Binder mutations at the surface of an archaeal eL31

The target is the large ribosomal subunit protein eL31, from Archaea.

Target sequence: MDIEHIYTVPLGGAKAVPRWRRSKRAMEELKAFLSRNMKAPVDKIKIDNGLNEVIWARSNEKPPLQVRVKAVKFEDGGVEAEFAGDR

Starting minibinder: SYEEDVRRINNFLNDLRRIVRSVFGGDPDAREFFALLKHVGEVFPHLSAKRRKIALDDIESLVQDFRKGVTKKDLKEAIEFLKLLLEYMEQPQ

Modelled complex:
Amino acid sequence: MDIEHIYTVPLGGAKAVPRWRRSKRAMEELKAFLSRNMKAPVDKIKIDNGLNEVIWARSNEKPPLQVRVKAVKFEDGGVEAEFAGDR
Amino acid sequence: SYEEDVRRINNFLNDLRRIVRSVFGGDPDAREFFALLKHVGEVFPHLSAKRRKIALDDIESLVQDFRKGVTKKDLKEAIEFLKLLLEYMEQPQ
């Protein structure tokens, strides 16, 4: 019933932007990627605390940024995403 | 140190208030921005050292950017940034 996928999500390019814009951009890009790939509205995507912590820490690192994510879509159309670890 | 981090964040928040008040005055977006800054100030003292560093780095970057000039679009983007930052800061550690 639930749909589960593991993705490697690109979180932006090497473009130089102020630090505060990278964090916001990374979160926006993650949610947009999941919305497209799991066919769910952005407001129904919940980011697990561990994944959120990784995103914020990695947004300050030099490009390229990417993150491995396990995303589960439930029968009600909601999506939950968690950190899937590095590979 | 913790005390230095608290001093730094409060100085940055005051700078942001000063800049936004100067440019936008009583604009509804400015009022929302100020409410979010107050919330950041209330949550920040309870953060781990790691989260304090991340919040300080991001807020300092916002201050540096706003010192160069701030448009209405920049203010709206900063509002959304602060909402995301607060969500991060308020997670259980």

All structures and effects on binding described here come from computer modelling, not from measurement.

1. What does E77R+E80M do in the binder's fourth helix? It is predicted to be highly damaging. E77 lies against target W20 and forms a salt bridge with target R21, while E80 only grazes target K24. The mutant cannot be placed reliably on the target, plausibly because it removes negative charge and brings an arginine to a positive patch.

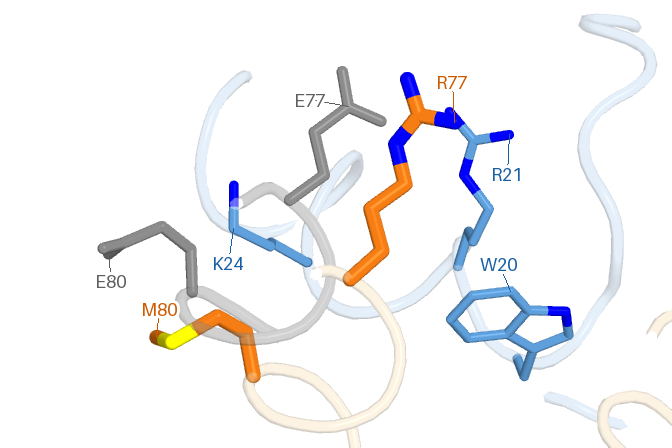
E77R+E80M beside target W20, R21 and K24, with old side chains in gray, new ones in orange and target residues in blue. These views use one predicted model apiece and draw its polar contacts as dashes; the discussion ignores those that don't recur across predictions.

2. How does S61N+L62W, in the third helix, compare with the starting baseline? The prediction is severe damage, with no dependable binding arrangement. Binder S61 hydrogen-bonds to the backbone of target R19 and W20, and L62 rests against W20. Both replacements are larger and may crowd this close fit.

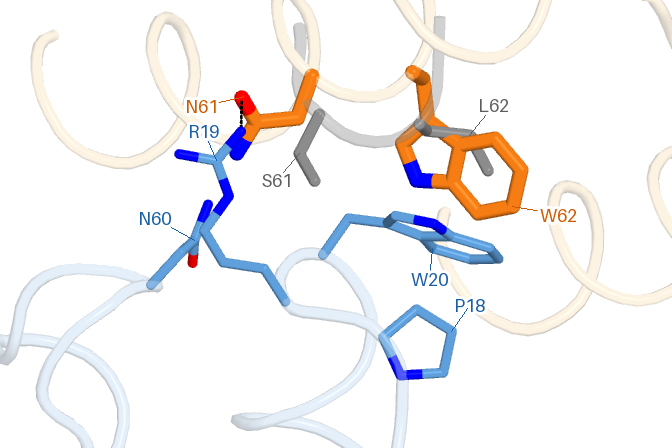
S61N+L62W with target P18, R19, W20 and N60.

3. And L62F+L85V? This pair is also predicted to be very damaging. Each binder leucine meets a target tryptophan, L62 at W20 and L85 at W56, and the mutant's position is uncertain. Both replacements are hydrophobic, which suggests that shape matters as well as oiliness.

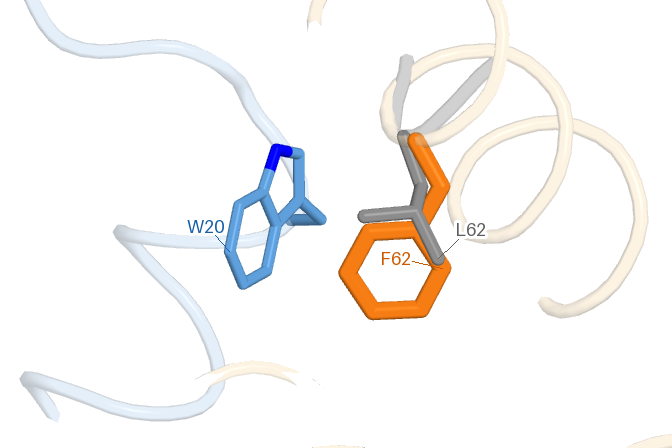
L62F near target W20, with the mutant laid onto the earlier design's pose.

4. What follows from L62T+E87D+Y88V? Heavy damage is predicted, and the model finds no convincing complex. Binder Y88 lies across target N52, E53 and W56 and hydrogen-bonds to E53; valine has neither its reach nor its hydroxyl. Threonine offers target W20 less nonpolar surface than L62 does, while E87 only brushes target N52. Either of the first two changes could explain the result.

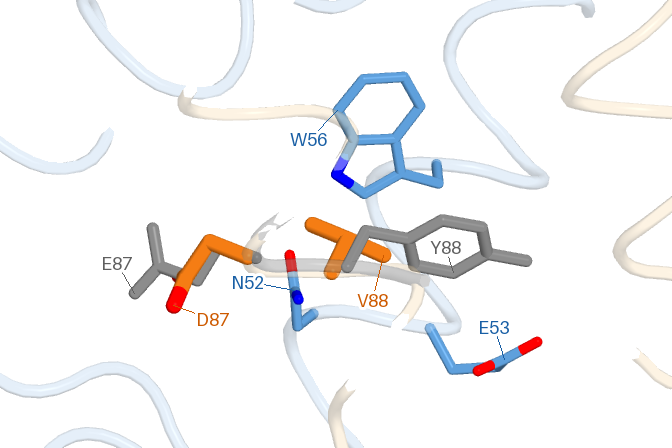
Y88V and E87D near target N52, E53 and W56, with the mutant laid onto the earlier design's pose.

5. How does the binder take D57F+E80R? The mutations are predicted to be strongly damaging. F57 keeps the aspartate's contact with target R19 and also reaches target N60, but binder D58 loses its hydrogen bond to target S23. R80 presses against target K24, where E80 hardly reaches. Repulsion between those positive charges, along with the removal of acids near basic residues, probably outweighs the added contact.

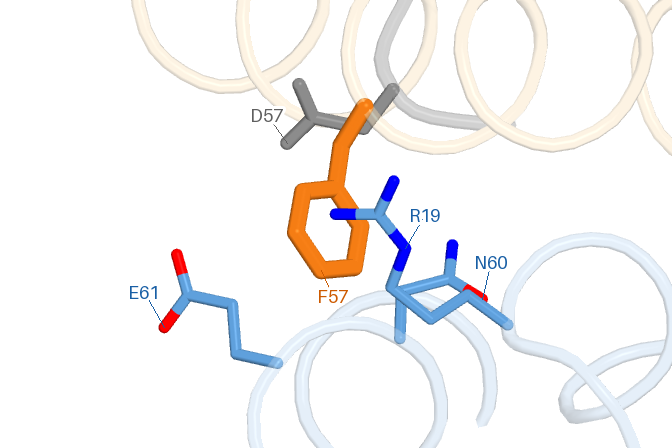
D57F with target R19, N60 and E61.

6. What about R51E+F81Y+L85I? The combination is predicted to be deeply damaging and leaves the docking unresolved. Binder R51 forms a salt bridge with target E53, so glutamate would replace attraction with repulsion. Tyrosine adds a polar hydroxyl where F81 contacts target W20 and W56, and isoleucine reshapes L85 beside W56. Their separate effects are unknown.

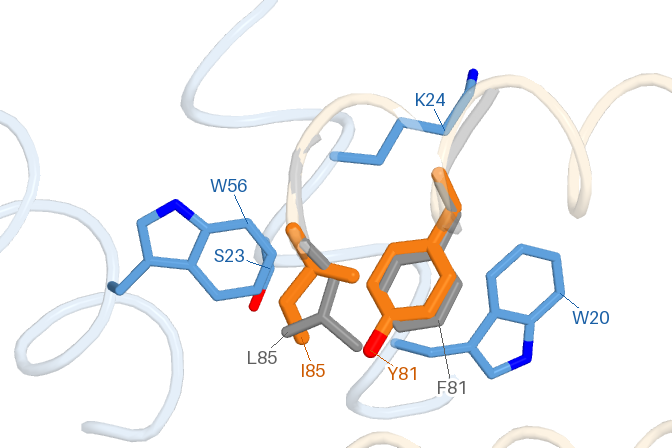
F81Y and L85I near target W20, S23, K24 and W56, with the mutant laid onto the earlier design's pose.

7. Where does L62I+E77D leave the design? Far below the baseline: it is predicted to be very damaging, with no trustworthy placement. The chemistry is conserved, but the geometry is not. Isoleucine branches closer to the backbone than L62, which meets target W20, and aspartate may be too short to reproduce E77's contacts with target W20 and R21.

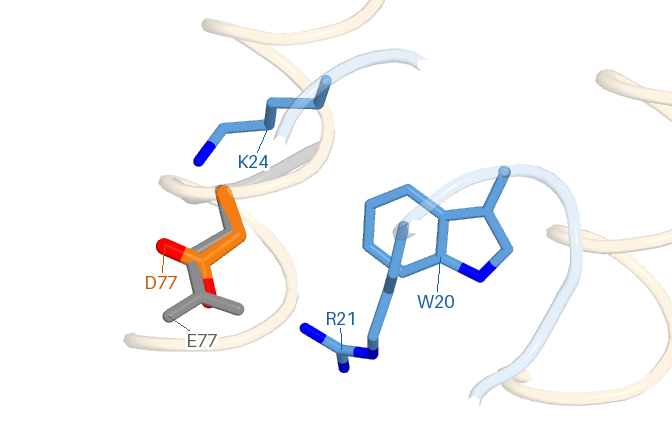
E77D near target W20, R21 and K24, with the mutant laid onto the earlier design's pose.

8. What is the effect of L62E+L84Y? Major damage is predicted, and the binding mode becomes uncertain. Glutamate puts a charge where L62 covers target W20, and tyrosine adds bulk where L84 meets target K24 and M27. Leucine appears to suit binder position 62, although none of its replacements is tested alone.

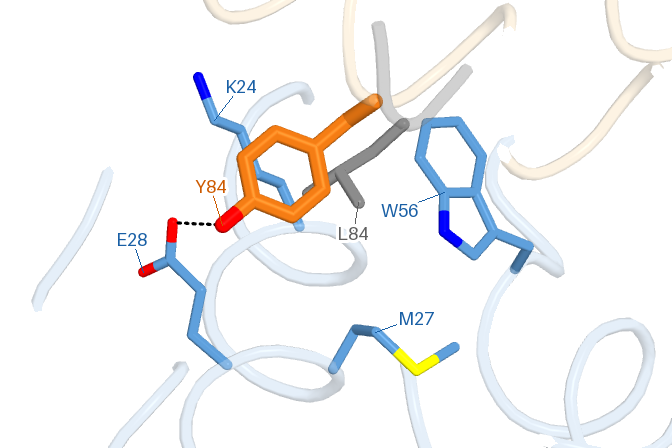
L84Y with target K24, M27, E28 and W56.

9. How does G26D+L85I fare? It is predicted to be advantageous. Binder position 26 sits in a loop and has no lasting contact with the target, before or after. I85 meets target W56 just as leucine does, and binder D58 gains a contact with target R19. These modest changes do not clearly explain the gain, but they suggest L85I is not the main problem in mutant 6. G26D+L85I becomes the baseline.

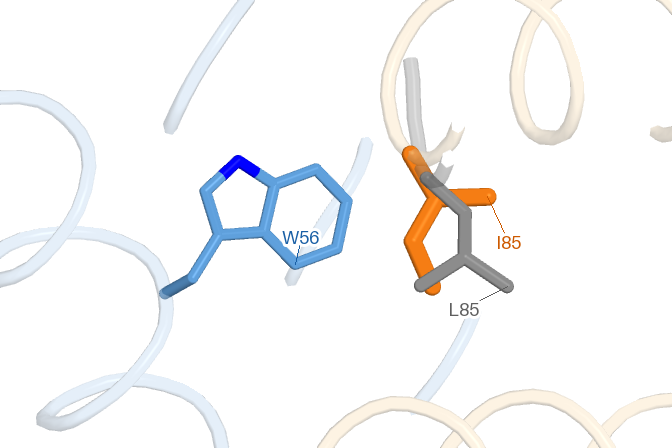
L85I with target W56.

10. What happens with Y88T+Q91N, toward the binder's C terminus? The pair is predicted to be severely damaging, and no reliable complex emerges. In the baseline, Y88 covers target N52, E53 and W56, while Q91 hydrogen-bonds to target N52, E53 and the backbone of N49. The replacements remain polar but are probably too short to sustain this network.

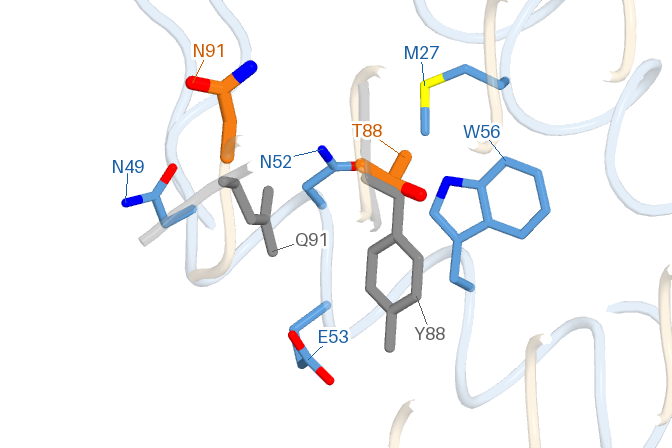
Y88T+Q91N near target M27, N49, N52, E53 and W56, with the mutant laid onto the earlier design's pose.

11. What does I54T+D57N bring to the third helix? The model predicts that it is highly damaging. Binder I54 sits against target W56 and A57, whereas the smaller, more polar threonine only skims W56. N57 still touches target R19 but lacks the negative charge that complements it. Reduced packing and weaker attraction may both contribute.

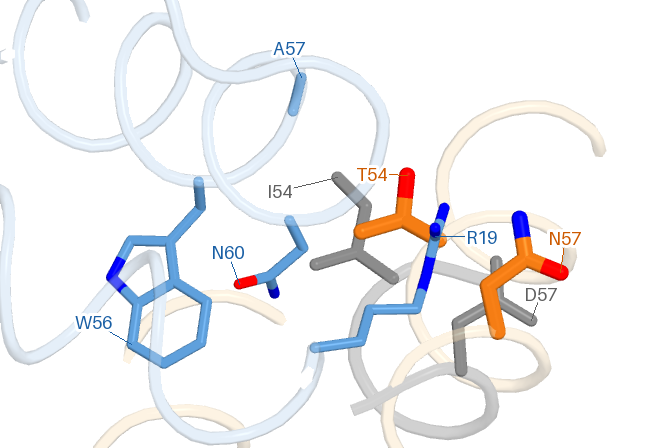
I54T+D57N with target R19, W56, A57 and N60.

12. How does D58N+R67K+I85L compare? It is predicted to be strongly advantageous. Binder D58 touches target R19 and hydrogen-bonds to S23; N58 instead bonds to target N60. Position 67 stays clear of the target, and the restored L85 still meets target W56. Binder E77, F81 and L84 lose contact with target W20, K24 and M27, respectively, so the contacts alone hardly account for so large a gain. A neutral amide may suit position 58, though that is not isolated. This mutant, still carrying G26D, is the new baseline.

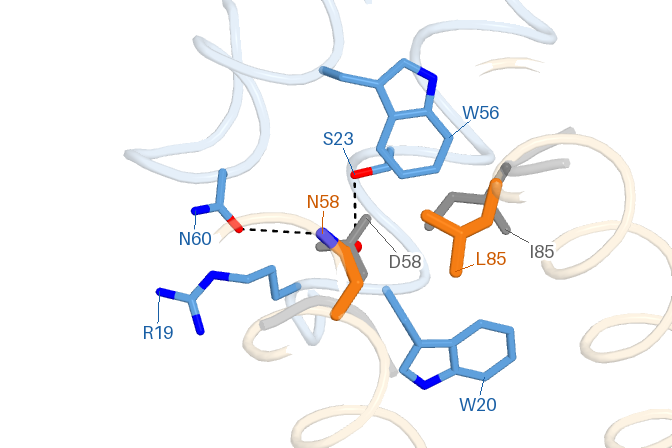
D58N and I85L with target R19, W20, S23, W56 and N60.

13. What comes of N58Q+P92N? The prediction is advantageous. Longer than asparagine by one methylene, Q58 keeps the hydrogen bond to target N60, adds one to S23 and lies against R19 and W56. In the binder's tail, P92 scarcely reaches target N49, but N92 bonds to it through its backbone, perhaps helped by the NH group that proline lacks. Binder F81 and L84 regain target K24 and M27, while I54 loses W56. Both mutations join the baseline.

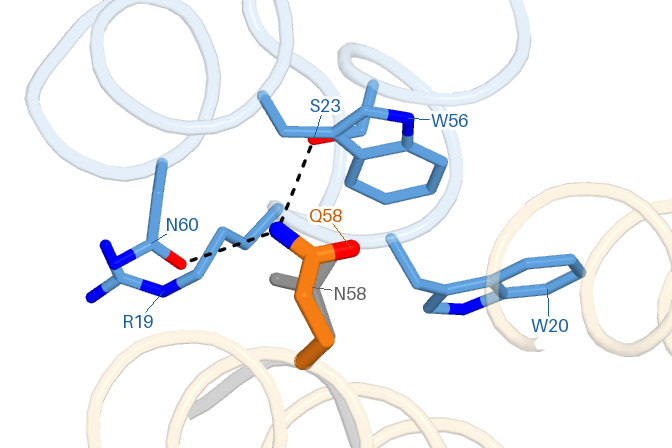
N58Q with target R19, W20, S23, W56 and N60.

14. And F66M+A78E+E80L? Together they are predicted to be very damaging, leaving the binder without a credible placement. Binder A78 sits against target W20, where a larger, charged glutamate probably fits poorly. F66 and E80 make only glancing contact, with target W20 and K24 respectively, but replacing them could still alter the binder's own packing or its charge balance.

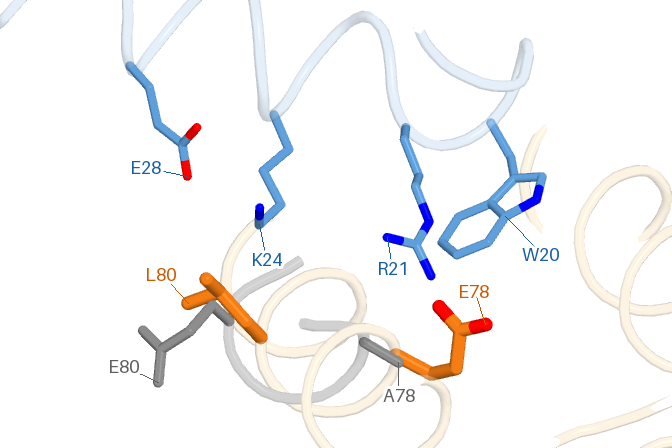
A78E and E80L with target W20, R21, K24 and E28.

15. What does K53R+D57N+Q58N do? It is predicted to be damaging. Binder N57 keeps target R19 but loses D57's packing and hydrogen bond with N60. N58 retains only the bond to target S23, giving up R19, W56 and N60, and R53 loses the lysine's faint contact with N60. Binder I54 regains target W56, while K50 loses its salt bridge to target E53. Loosening around target N60 is a likely cause.

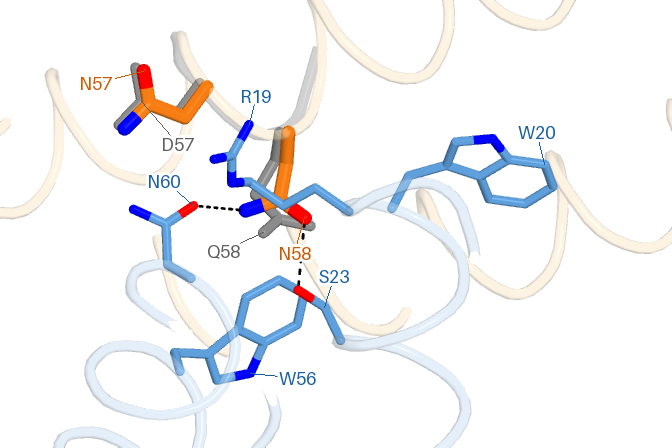
Q58N and D57N with target R19, W20, S23, W56 and N60.

16. How does the fourth helix respond to E80F+F81M+Y88E? The predicted effect is severely damaging, with no well-defined complex. Methionine removes the F81 ring that spans target W20, K24 and W56. Glutamate would set a negative charge beside target E53, the hydrogen-bond partner of Y88. Both seem unfavorable, and phenylalanine at the peripheral position 80 does not compensate.

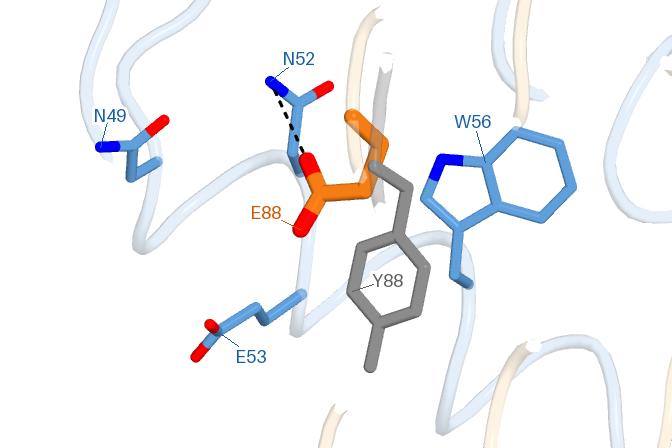
Y88E with target N49, N52, E53 and W56.

17. What about Q58I+Y88R? This mutant is predicted to be highly damaging, and its docking is uncertain. Isoleucine cannot make Q58's side-chain hydrogen bonds to target S23 and N60. Arginine might pair with target E53, but it lacks the ring that Y88 sets against target W56. A complementary charge is apparently not enough in this combination.

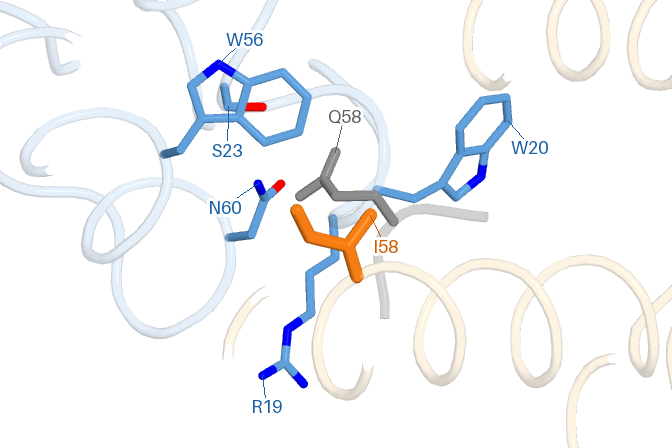
Q58I with target R19, W20, S23, W56 and N60.

18. What results from D65T+E77Y? Strong damage is predicted. Both binder acids form salt bridges with target R21, and both bridges disappear. T65 still hydrogen-bonds to target W20 and packs against it, while Y77 spreads over W20, R21 and K24. Elsewhere, binder I54 gains target W56, but K50 loses its bridge to E53 and D57 its contact with R19. Packing seems a poor substitute for charge pairing at R21.

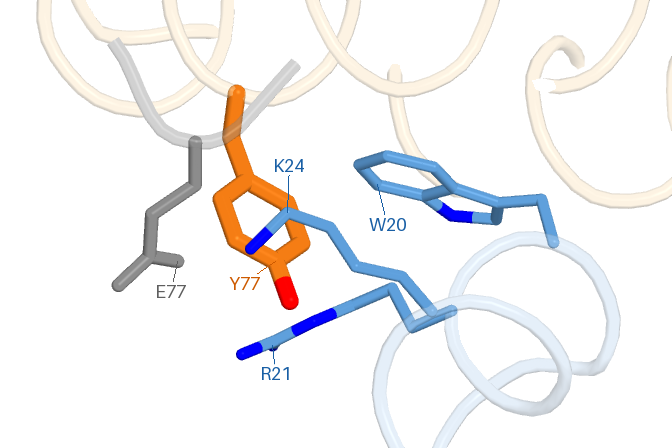
E77Y with target W20, R21 and K24.

19. How does Q58N+D65F compare with the baseline? It is predicted to be damaging. N58 keeps target W56 and the hydrogen bond to N60 but loses R19 and S23. F65 lies against target P18 and W20, without D65's hydrogen bond to W20 or salt bridge to R21. Binder I54 gains target W56, while K50, A78 and F81 lose target E53, W20 and K24, respectively. The missing polar links probably matter, and the baseline stays.

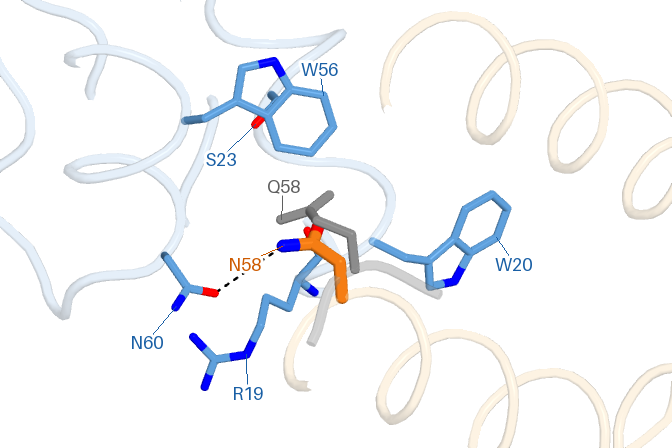
Q58N with target R19, W20, S23, W56 and N60.

The best design is mutant 13, which carries G26D+D58Q+R67K+P92N relative to the start. It has a confidently modelled interface and is predicted to bind far better than the starting design.

Final sequence: SYEEDVRRINNFLNDLRRIVRSVFGDDPDAREFFALLKHVGEVFPHLSAKRRKIALDQIESLVQDFKKGVTKKDLKEAIEFLKLLLEYMEQNQ

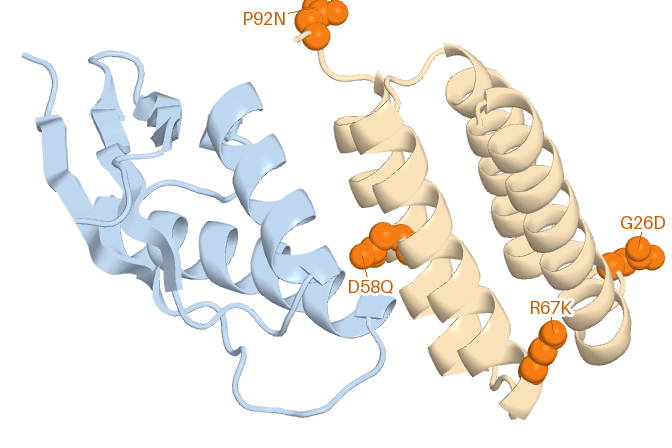
The whole final complex, with the target in pale blue, the binder in pale orange and the side chains that differ from the start as orange spheres.

What does this target want from a binder? Since every mutant combines mutations, the preferences of single positions remain inferences. The predictions favor a closely fitted, largely hydrophobic face on the third and fourth helices. Binder L62 and the small A78 meet target W20, F81 spans W20 and W56, and L85 and Y88 cover W56, with isoleucine apparently tolerated at 85. Binder L84 covers target K24 and M27, and I54 meets target A57 and N60.

Around that face, the predictions favor matched charges and polar groups of the right length. Binder D65, D74 and E77 pair with target R21, while K50 and R51 pair with target E53. The small binder S61 bonds to the backbone of target R19 and W20, D57 engages R19 and N60, and Q58 links S23 to N60. At the C-terminal end, the Y88 hydroxyl, Q91 and the backbone of N92 hold the region of target N49, N52 and E53.

The predictions argue against placing positive charge near target R21 or K24, or negative charge near target E53. They also disfavor crowding or charging the binder positions that pack against target W20, shortening binder residues 88 and 91, and trading salt bridges for aromatic packing.